The starting design is a 68-residue minibinder that lays its first β-strand alongside a strand of the target, an arrestin-like N-terminal domain-containing protein from the TACK group, and rests its helix against a target helix. Every structure and every effect on binding described here comes from computational prediction, with no laboratory test behind it.

Target sequence: MGLRIDVRITNVSGERLWDYDKPLPSRASLSIDINIMEPTRTQGGMEAPFMFMISYSPPLAHISVKGRVVVTGTNEEVEGMVQEHKRSRQPPAPLLQAVSTACLAEAIVLCRSLNVPPPIPPLTPPPSQPERSQEGGPLSYTR

Starting design: MKYTITRVVITLYGDGRIKVRFYYKDPDGEIKYIEFEGRVDPDDLEARLALVESFLQEFKAFLDRLNQ

Predicted complex (target, then binder):
């Protein structure tokens, strides 16, 4: 069958950086950084630590999510993913997508807690389109 | 003088325990915290998020009382 990817979050942290005495800026941008570290082979596949971070400009807050991504599959499938990661010097797209999806759900809760704009635009695209990009309204989000 | 949230830390354990610590600043600038703990099925994301949300509502009510 195919590879199975599980994201195991162990820590979610957020810190508000913007003074409550200052009015919120009318515009803010955010960036999302995902670092999936060097994988370790396990008995049934591999796992790698990850860090997912959100930063704002101007600095409203900093949010981080940490954990491990766990991949299971055949030895051939797992080794292929490890070698692709080494060759490209980038995490495989399926790992990035899985980590991003899981971490964004947690980040939204922290954004509400800290009273800062969430990282996801409110619009969810209709089912399946080949090309898609979304921009927010008055408050822009940068990824 | 106002009490404001400064940081949130969520720790998720393999046995289903979840701890959420809310840090806040008092009017003198001193950092304090309140911690909530609960347990959910570790495979039930919806239940986990609902529990964290309930802790947030309790914490916000606590801050609202301090700011009255």
């Amino acid at each position: 069958m195919g590879l199975r990817i599980d994201v195991r979050i162990t820590n979610v942290s957020g810190e508000r950086l913007w003074d409550y005495d200052k009015p919120l800026p009318s515009r803010a941008s955010l960036s999302i950084d995902i670092n999936i570290m060097e994988p370790t082979r396990t008995q049934g596949g591999m796992e790698a630590p990850f860090m997912f971070m959100i930063s704002y400009s101007p600095p409203l807050a900093h949010i981080s999510v940490k954990g491990r991504v766990v991949v299971t599959g055949t030895n051939e499938e797992v080794e292929g993913m490890v070698q692709e990661h080494k060759r490209s010097r980038q995490p495989p797209a399926p790992l990035l997508q899985a980590v991003s999806t899981a971490c964004l759900a947690e980040a939204i809760v922290l954004c509400r807690s800290l009273n800062v704009p969430p990282p996801i635009p409110p619009l969810t695209p209709p089912p399946s389109q080949p090309e898609r990009s979304q921009e927010g309204g008055p408050l822009s989000y940068t990824r | 003088m106002k009490y404001t949230i400064t940081r949130v830390v969520i720790t998720l354990y393999g046995d289903g325990r979840i701890k959420v610590r809310f840090y806040y600043k008092d009017p003198d600038g001193e950092i304090k915290y309140i911690e909530f703990e609960g347990r959910v099925d570790p495979d039930d994301l919806e239940a986990r998020l609902a529990l964290v949300e309930s802790f947030l509502q309790e914490f916000k009510a606590f801050l609202d009382r301090l700011n009255q």

Along the strand, binder Thr6, Val8, Ile10 and Leu12 form backbone hydrogen bonds with target Arg16, Gly14, Val12 and Thr10, respectively. Binder Ile5 hydrogen-bonds through the backbone to target Tyr20 and packs against Ser113 and Leu114. The binder's helix meets the target's between Glu106 and Ser113. Each trial alters the parent sequence, the best design so far, and is compared with it.

Trial 1 combines Arg48Ser and Leu56Phe in the binder's helix, where Arg48 forms a salt bridge with target Glu106 and Leu56 rests on target Ser113. The variant is expected to be a much weaker binder, and no reliable pose emerges. The lost charge pair or the bulkier ring could be responsible.

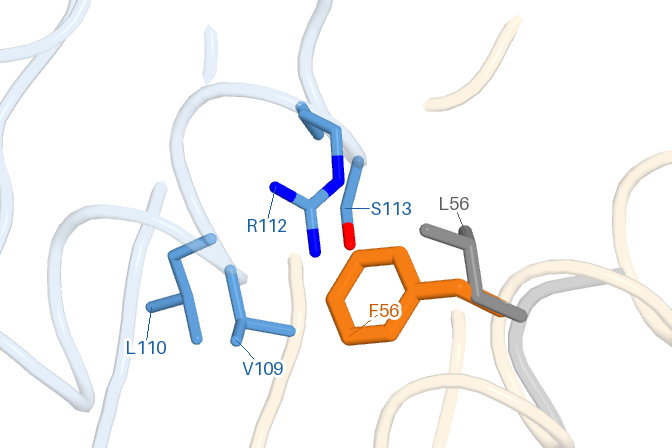
Leu56Phe, laid onto the parent's pose near target Val109, Arg112 and Ser113, with the old side chain gray, the new one orange and target residues blue. Each close-up shows one of several predicted models, with close polar atoms joined by dashes; the text counts only contacts that most of the models share.

Trial 2 makes Leu12Phe, replacing a strand residue that packs against target Ile9 and Thr10. This is predicted to impair binding severely. The model cannot place the binder with confidence, so contacts offer no explanation.

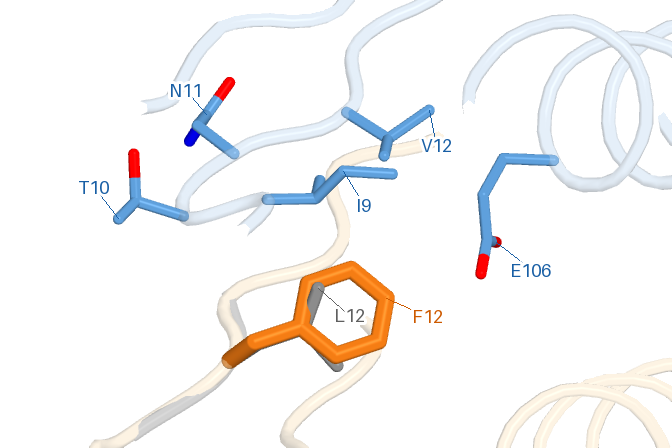
Leu12Phe near target Ile9, Thr10 and Glu106.

In trial 3, Val9Leu lengthens a side chain that only grazes target Asn11, Val12 and Ser13. The modelled interface deteriorates, although Leu9 now packs on target Ser13 and binder Val8 reaches target Leu110. Perhaps the β-branched valine supports the strand better.

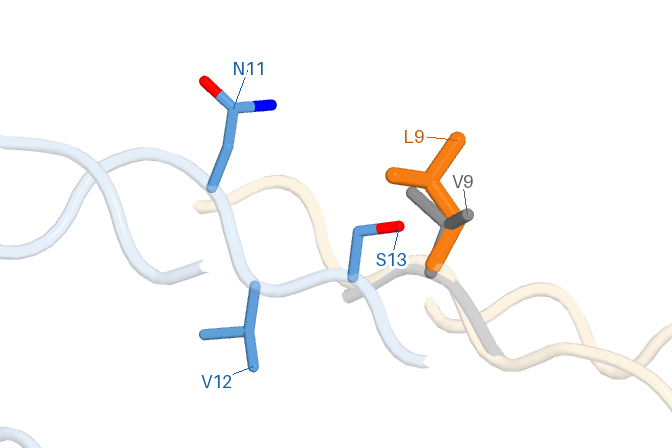
Val9Leu beside target Asn11, Val12 and Ser13.

Trial 4 pairs Thr4Ser with Tyr23Phe. Thr4 lies against target Tyr20, while Tyr23, on the binder's second strand, has no lasting contact with the target. Predicted binding is essentially unchanged. Ser4 still meets Tyr20 and Phe23 stays clear, suggesting that the deleted methyl and hydroxyl contribute little.

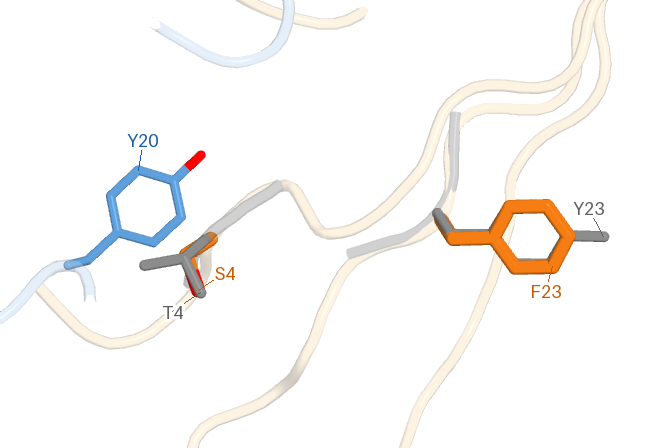
Thr4Ser and Tyr23Phe, with target Tyr20.

Trial 5 introduces Val8Ala and Leu49Ala. Val8 pairs with the backbone of target Gly14, and Leu49 leans on target Glu106. The modelled interface deteriorates sharply, leaving no trustworthy pose. Trimming two hydrophobic side chains may loosen the interface or the binder's own fold.

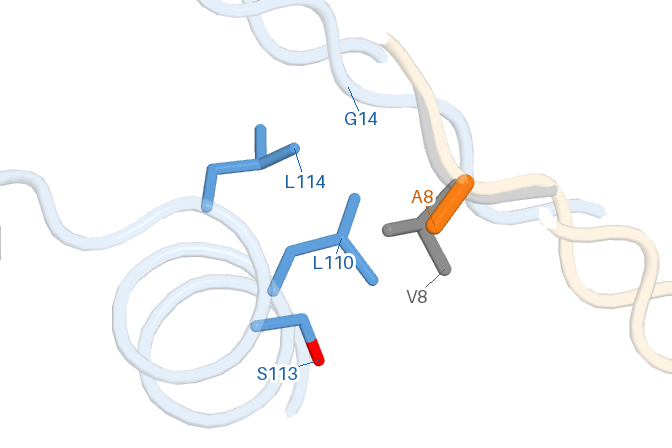
Val8Ala near target Gly14, Leu110 and Leu114.

Trial 6 tries Leu12Met at the leucine that touches target Ile9 and Thr10. The modelled interface holds steady. Methionine keeps that packing and the backbone bond to Thr10, probably because it is flexible, nonpolar and similar in size.

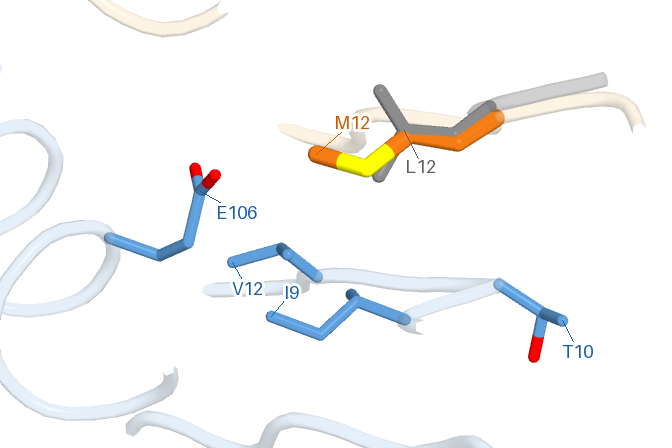
Leu12Met beside target Ile9 and Thr10.

Trial 7 combines Val8Ile, at the residue paired with target Gly14, and Glu53Gln, at the helix residue that forms a salt bridge with target Arg112. A much weaker binder is expected, and its placement is uncertain. Glutamine removes the charge and isoleucine adds bulk, and either could matter.

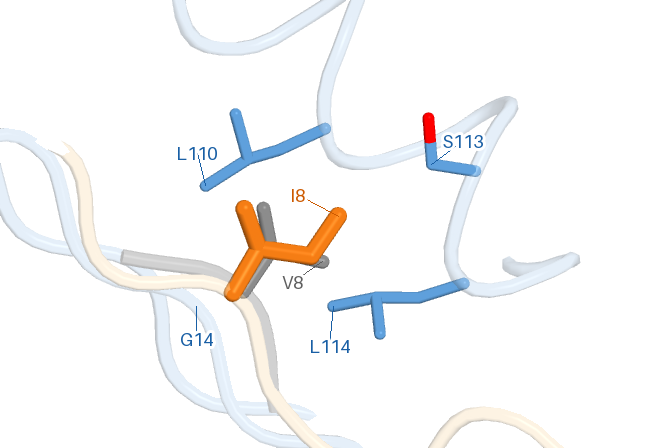
Val8Ile near target Gly14, Leu110 and Leu114.

Trial 8 applies Arg48Thr and Leu56Glu to the binder residues that meet target Glu106 and Ser113. The pair is predicted to impair binding greatly, with no dependable pose. As in trial 1, both positions change, so the cost of losing the arginine cannot be separated from that of replacing the leucine.

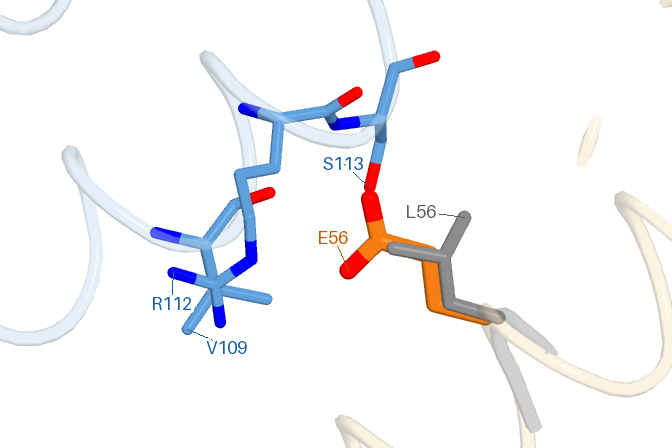
Leu56Glu, laid onto the parent's pose near target Val109, Arg112 and Ser113.

Trial 9 joins Leu45Tyr to Glu53Gln. Leu45 just brushes target Glu106, and Glu53 pairs with target Arg112. The modelled interface deteriorates badly and the binder has no settled position. Glu53Gln is shared with trial 7, which suggests that its charge matters, though neither trial isolates it.

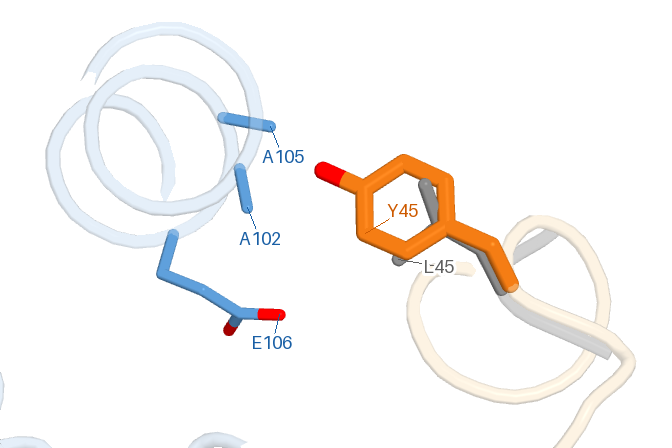
Leu45Tyr near target Ala102, Ala105 and Glu106.

In trial 10, Thr6Met replaces the residue whose backbone pairs with target Arg16. The variant is expected to be a weaker binder, and its pose is unreliable. Methionine offers the same backbone groups, so the loss may reflect threonine's stronger preference for a strand.

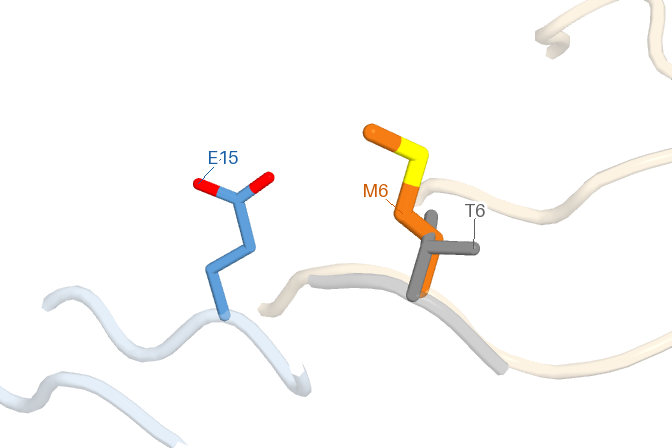
Thr6Met beside target Glu15.

Trial 11 makes Leu12Tyr, again at the leucine against target Ile9 and Thr10. This is predicted to improve binding. Tyr12 keeps the leucine's contacts and also packs on and hydrogen-bonds to target Glu106, while binder Arg48 loses its salt bridge to that glutamate. Since phenylalanine fares so poorly, the hydroxyl is the likely difference, giving the ring a polar tip suited to a carboxylate. Leu12Tyr enters the parent sequence.

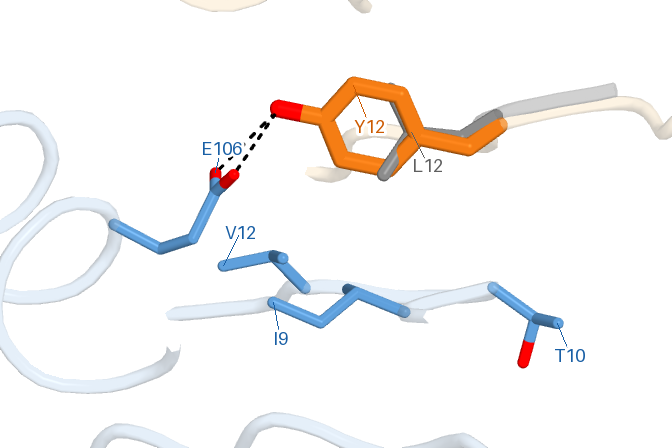
Leu12Tyr among target Ile9, Thr10 and Glu106.

Trial 12 combines Thr11Asn and Leu49Arg. Binder Thr11 makes only glancing contact with target Thr10 and Asn11, and Leu49 packs on target Glu106. The modelled interface improves greatly. The binder's new Asn11 hydrogen-bonds to the target's Asn11, whereas Arg49 finds no steady partner. Binder Ile10 loses its packing on target Leu110, and Leu56 eases away from target Ser113. The new bond may secure the strand pairing, but the substitutions share the credit, and both are carried forward.

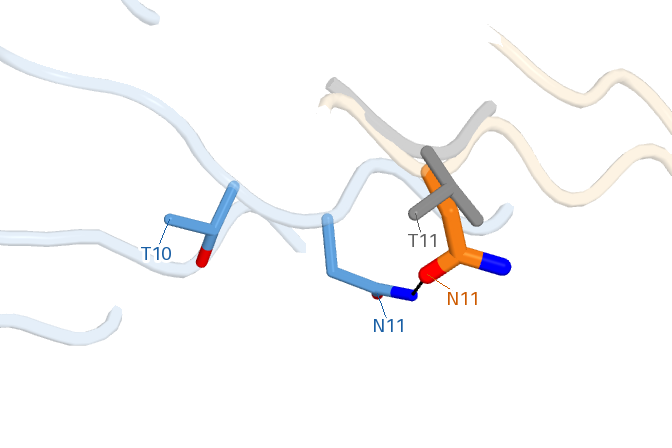
Thr11Asn opposite target Thr10 and Asn11.

Trial 13 tries Arg7Lys and Tyr12Trp. Arg7 lies against target Glu15, and Tyr12 touches target Ile9, Thr10 and Glu106. The result is expected to be a far weaker binder. Lys7 still meets Glu15, but Trp12 loses both the hydrogen bond to Glu106 and the packing on Thr10, and binder Glu53 parts from target Arg112. The larger ring may fit poorly, though the lysine could contribute.

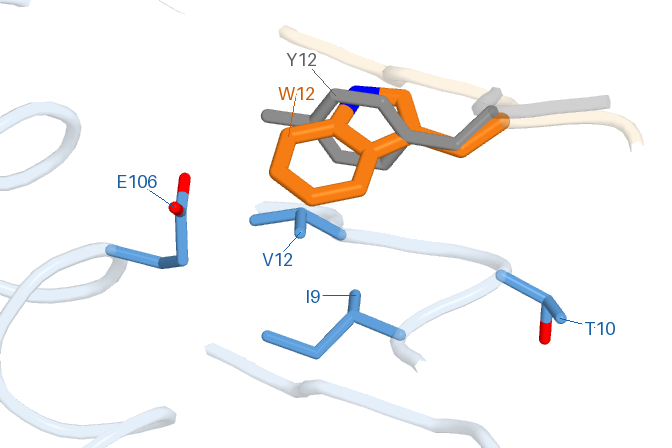
Tyr12Trp near target Ile9, Thr10 and Glu106.

Trial 14 makes Arg7Phe and Asn11Ser, changing the residues that pack on target Glu15 and hydrogen-bond to target Asn11. Together they are predicted to impair binding substantially. Phe7 covers target Gly14 and Glu15, but the shorter Ser11 scarcely reaches the target. Losing the hydrogen bond, or the positive charge beside Glu15, could explain the drop.

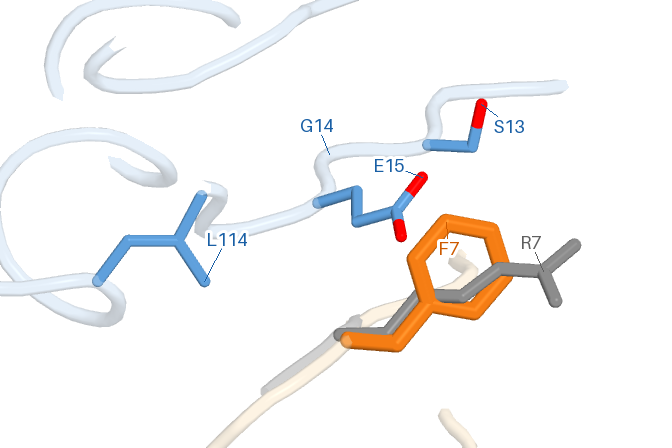
Arg7Phe beside target Gly14 and Glu15.

In trial 15, Leu56Gln replaces a leucine that now only skims target Val109, Arg112 and Ser113. The modelled interface is about as good as before. Gln56 hydrogen-bonds to Ser113 and the backbone of Val109, while binder Val8 and Ile10 gain packing on target Leu114 and Leu110. The cost of shielding an amide from water may offset these contacts, and the parent sequence keeps leucine.

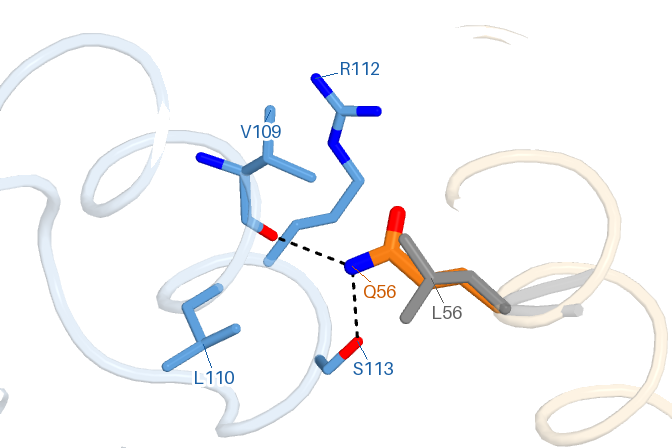
Leu56Gln near target Val109, Arg112 and Ser113.

Trial 16 pairs Thr4Met with Ile18Val. Thr4 packs against target Tyr20, and Ile18, on the second strand, makes no persistent target contact. This variant is expected to be a stronger binder. Met4 lies on Tyr20, Val18 stays off the target, and binder Arg48 regains its salt bridge with target Glu106. Methionine may cover the aromatic ring better, or valine may subtly adjust the fold. Both join the parent sequence.

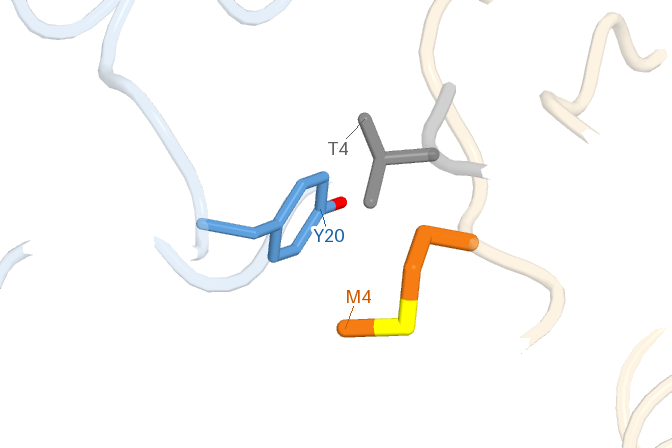
Thr4Met against target Tyr20.

Trial 17 introduces Ile10Leu and Tyr12Lys. Ile10 pairs with and packs on target Val12, while Tyr12 spans target Ile9, Thr10 and Glu106. The modelled interface deteriorates greatly. Leu10 keeps the same contacts, and Lys12 forms a salt bridge with Glu106 but no longer packs on it or on Ile9. A charge pair may be a poor replacement for the ring, although losing β-branching at position 10 could also hurt.

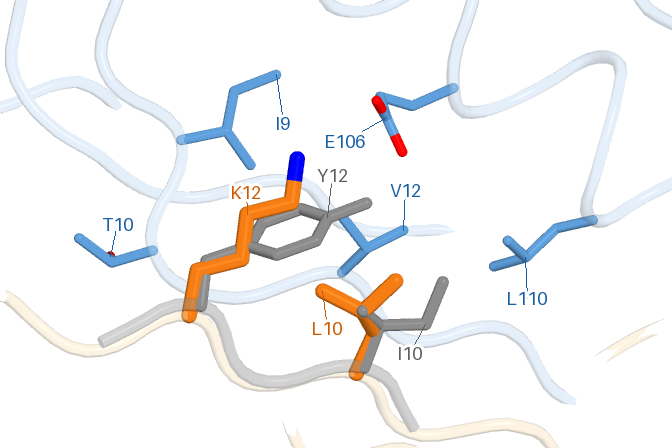
Tyr12Lys and Ile10Leu near target Ile9, Thr10, Val12 and Glu106.

Trial 18 combines Val8Ala and Arg48Glu, at the residues bonded to target Gly14 and Glu106. They are predicted to impair binding. Ala8 preserves the backbone bond, but Glu48 has no stable target contact. Repulsion from Glu106 is plausible, as is a cost from the smaller alanine.

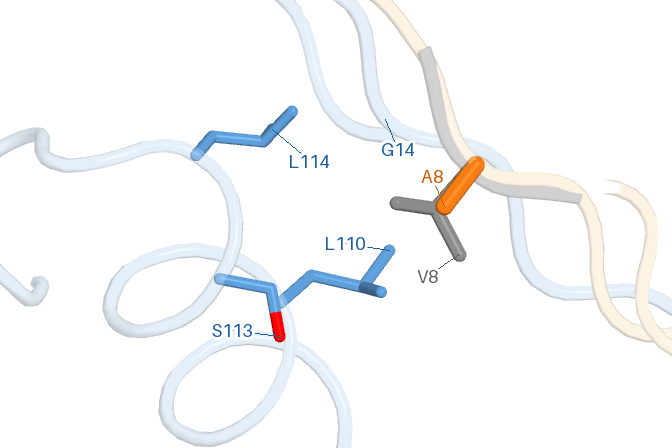
Val8Ala near target Gly14, Leu110 and Leu114.

The best design overall comes from trial 16 and carries Thr4Met, Thr11Asn, Leu12Tyr, Ile18Val and Leu49Arg. Its interface is modelled with confidence, and it is expected to be a much stronger binder than the starting design.

Final design: MKYMITRVVINYYGDGRVKVRFYYKDPDGEIKYIEFEGRVDPDDLEARRALVESFLQEFKAFLDRLNQ

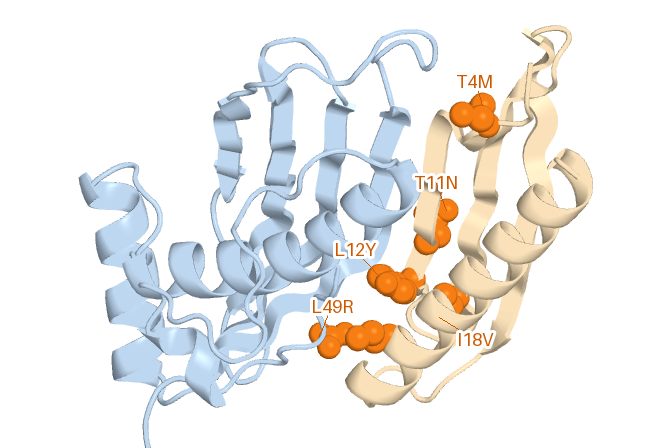
The final complex, with the target pale blue, the binder pale orange and the side chains that differ from the start as orange spheres.

For this target, the predictions favor a binder strand that pairs with the backbone from target Thr10 to Arg16, with β-branched residues retained at binder positions 6, 8, 9 and 10. The clearest side-chain preference is tyrosine at 12, which packs on target Ile9 and Thr10 while hydrogen-bonding to Glu106. Asparagine at 11, facing target Asn11, and methionine at 4, against target Tyr20, also look favorable, though each arrives with a second substitution. Binder Ile5 and Arg7, retained throughout the parent sequences, rest on target Leu114 and Glu15.

Along the helix, the predictions favor complementary charges, with binder Arg48 opposite target Glu106 and binder Glu53 opposite target Arg112, while position 56 accepts leucine or glutamine. They argue against phenylalanine at 12, methionine at 6 and leucine at 9. On the weaker evidence of paired substitutions, they also discourage tryptophan or lysine at 12, altering Val8 or Arg7, and giving up either helix charge.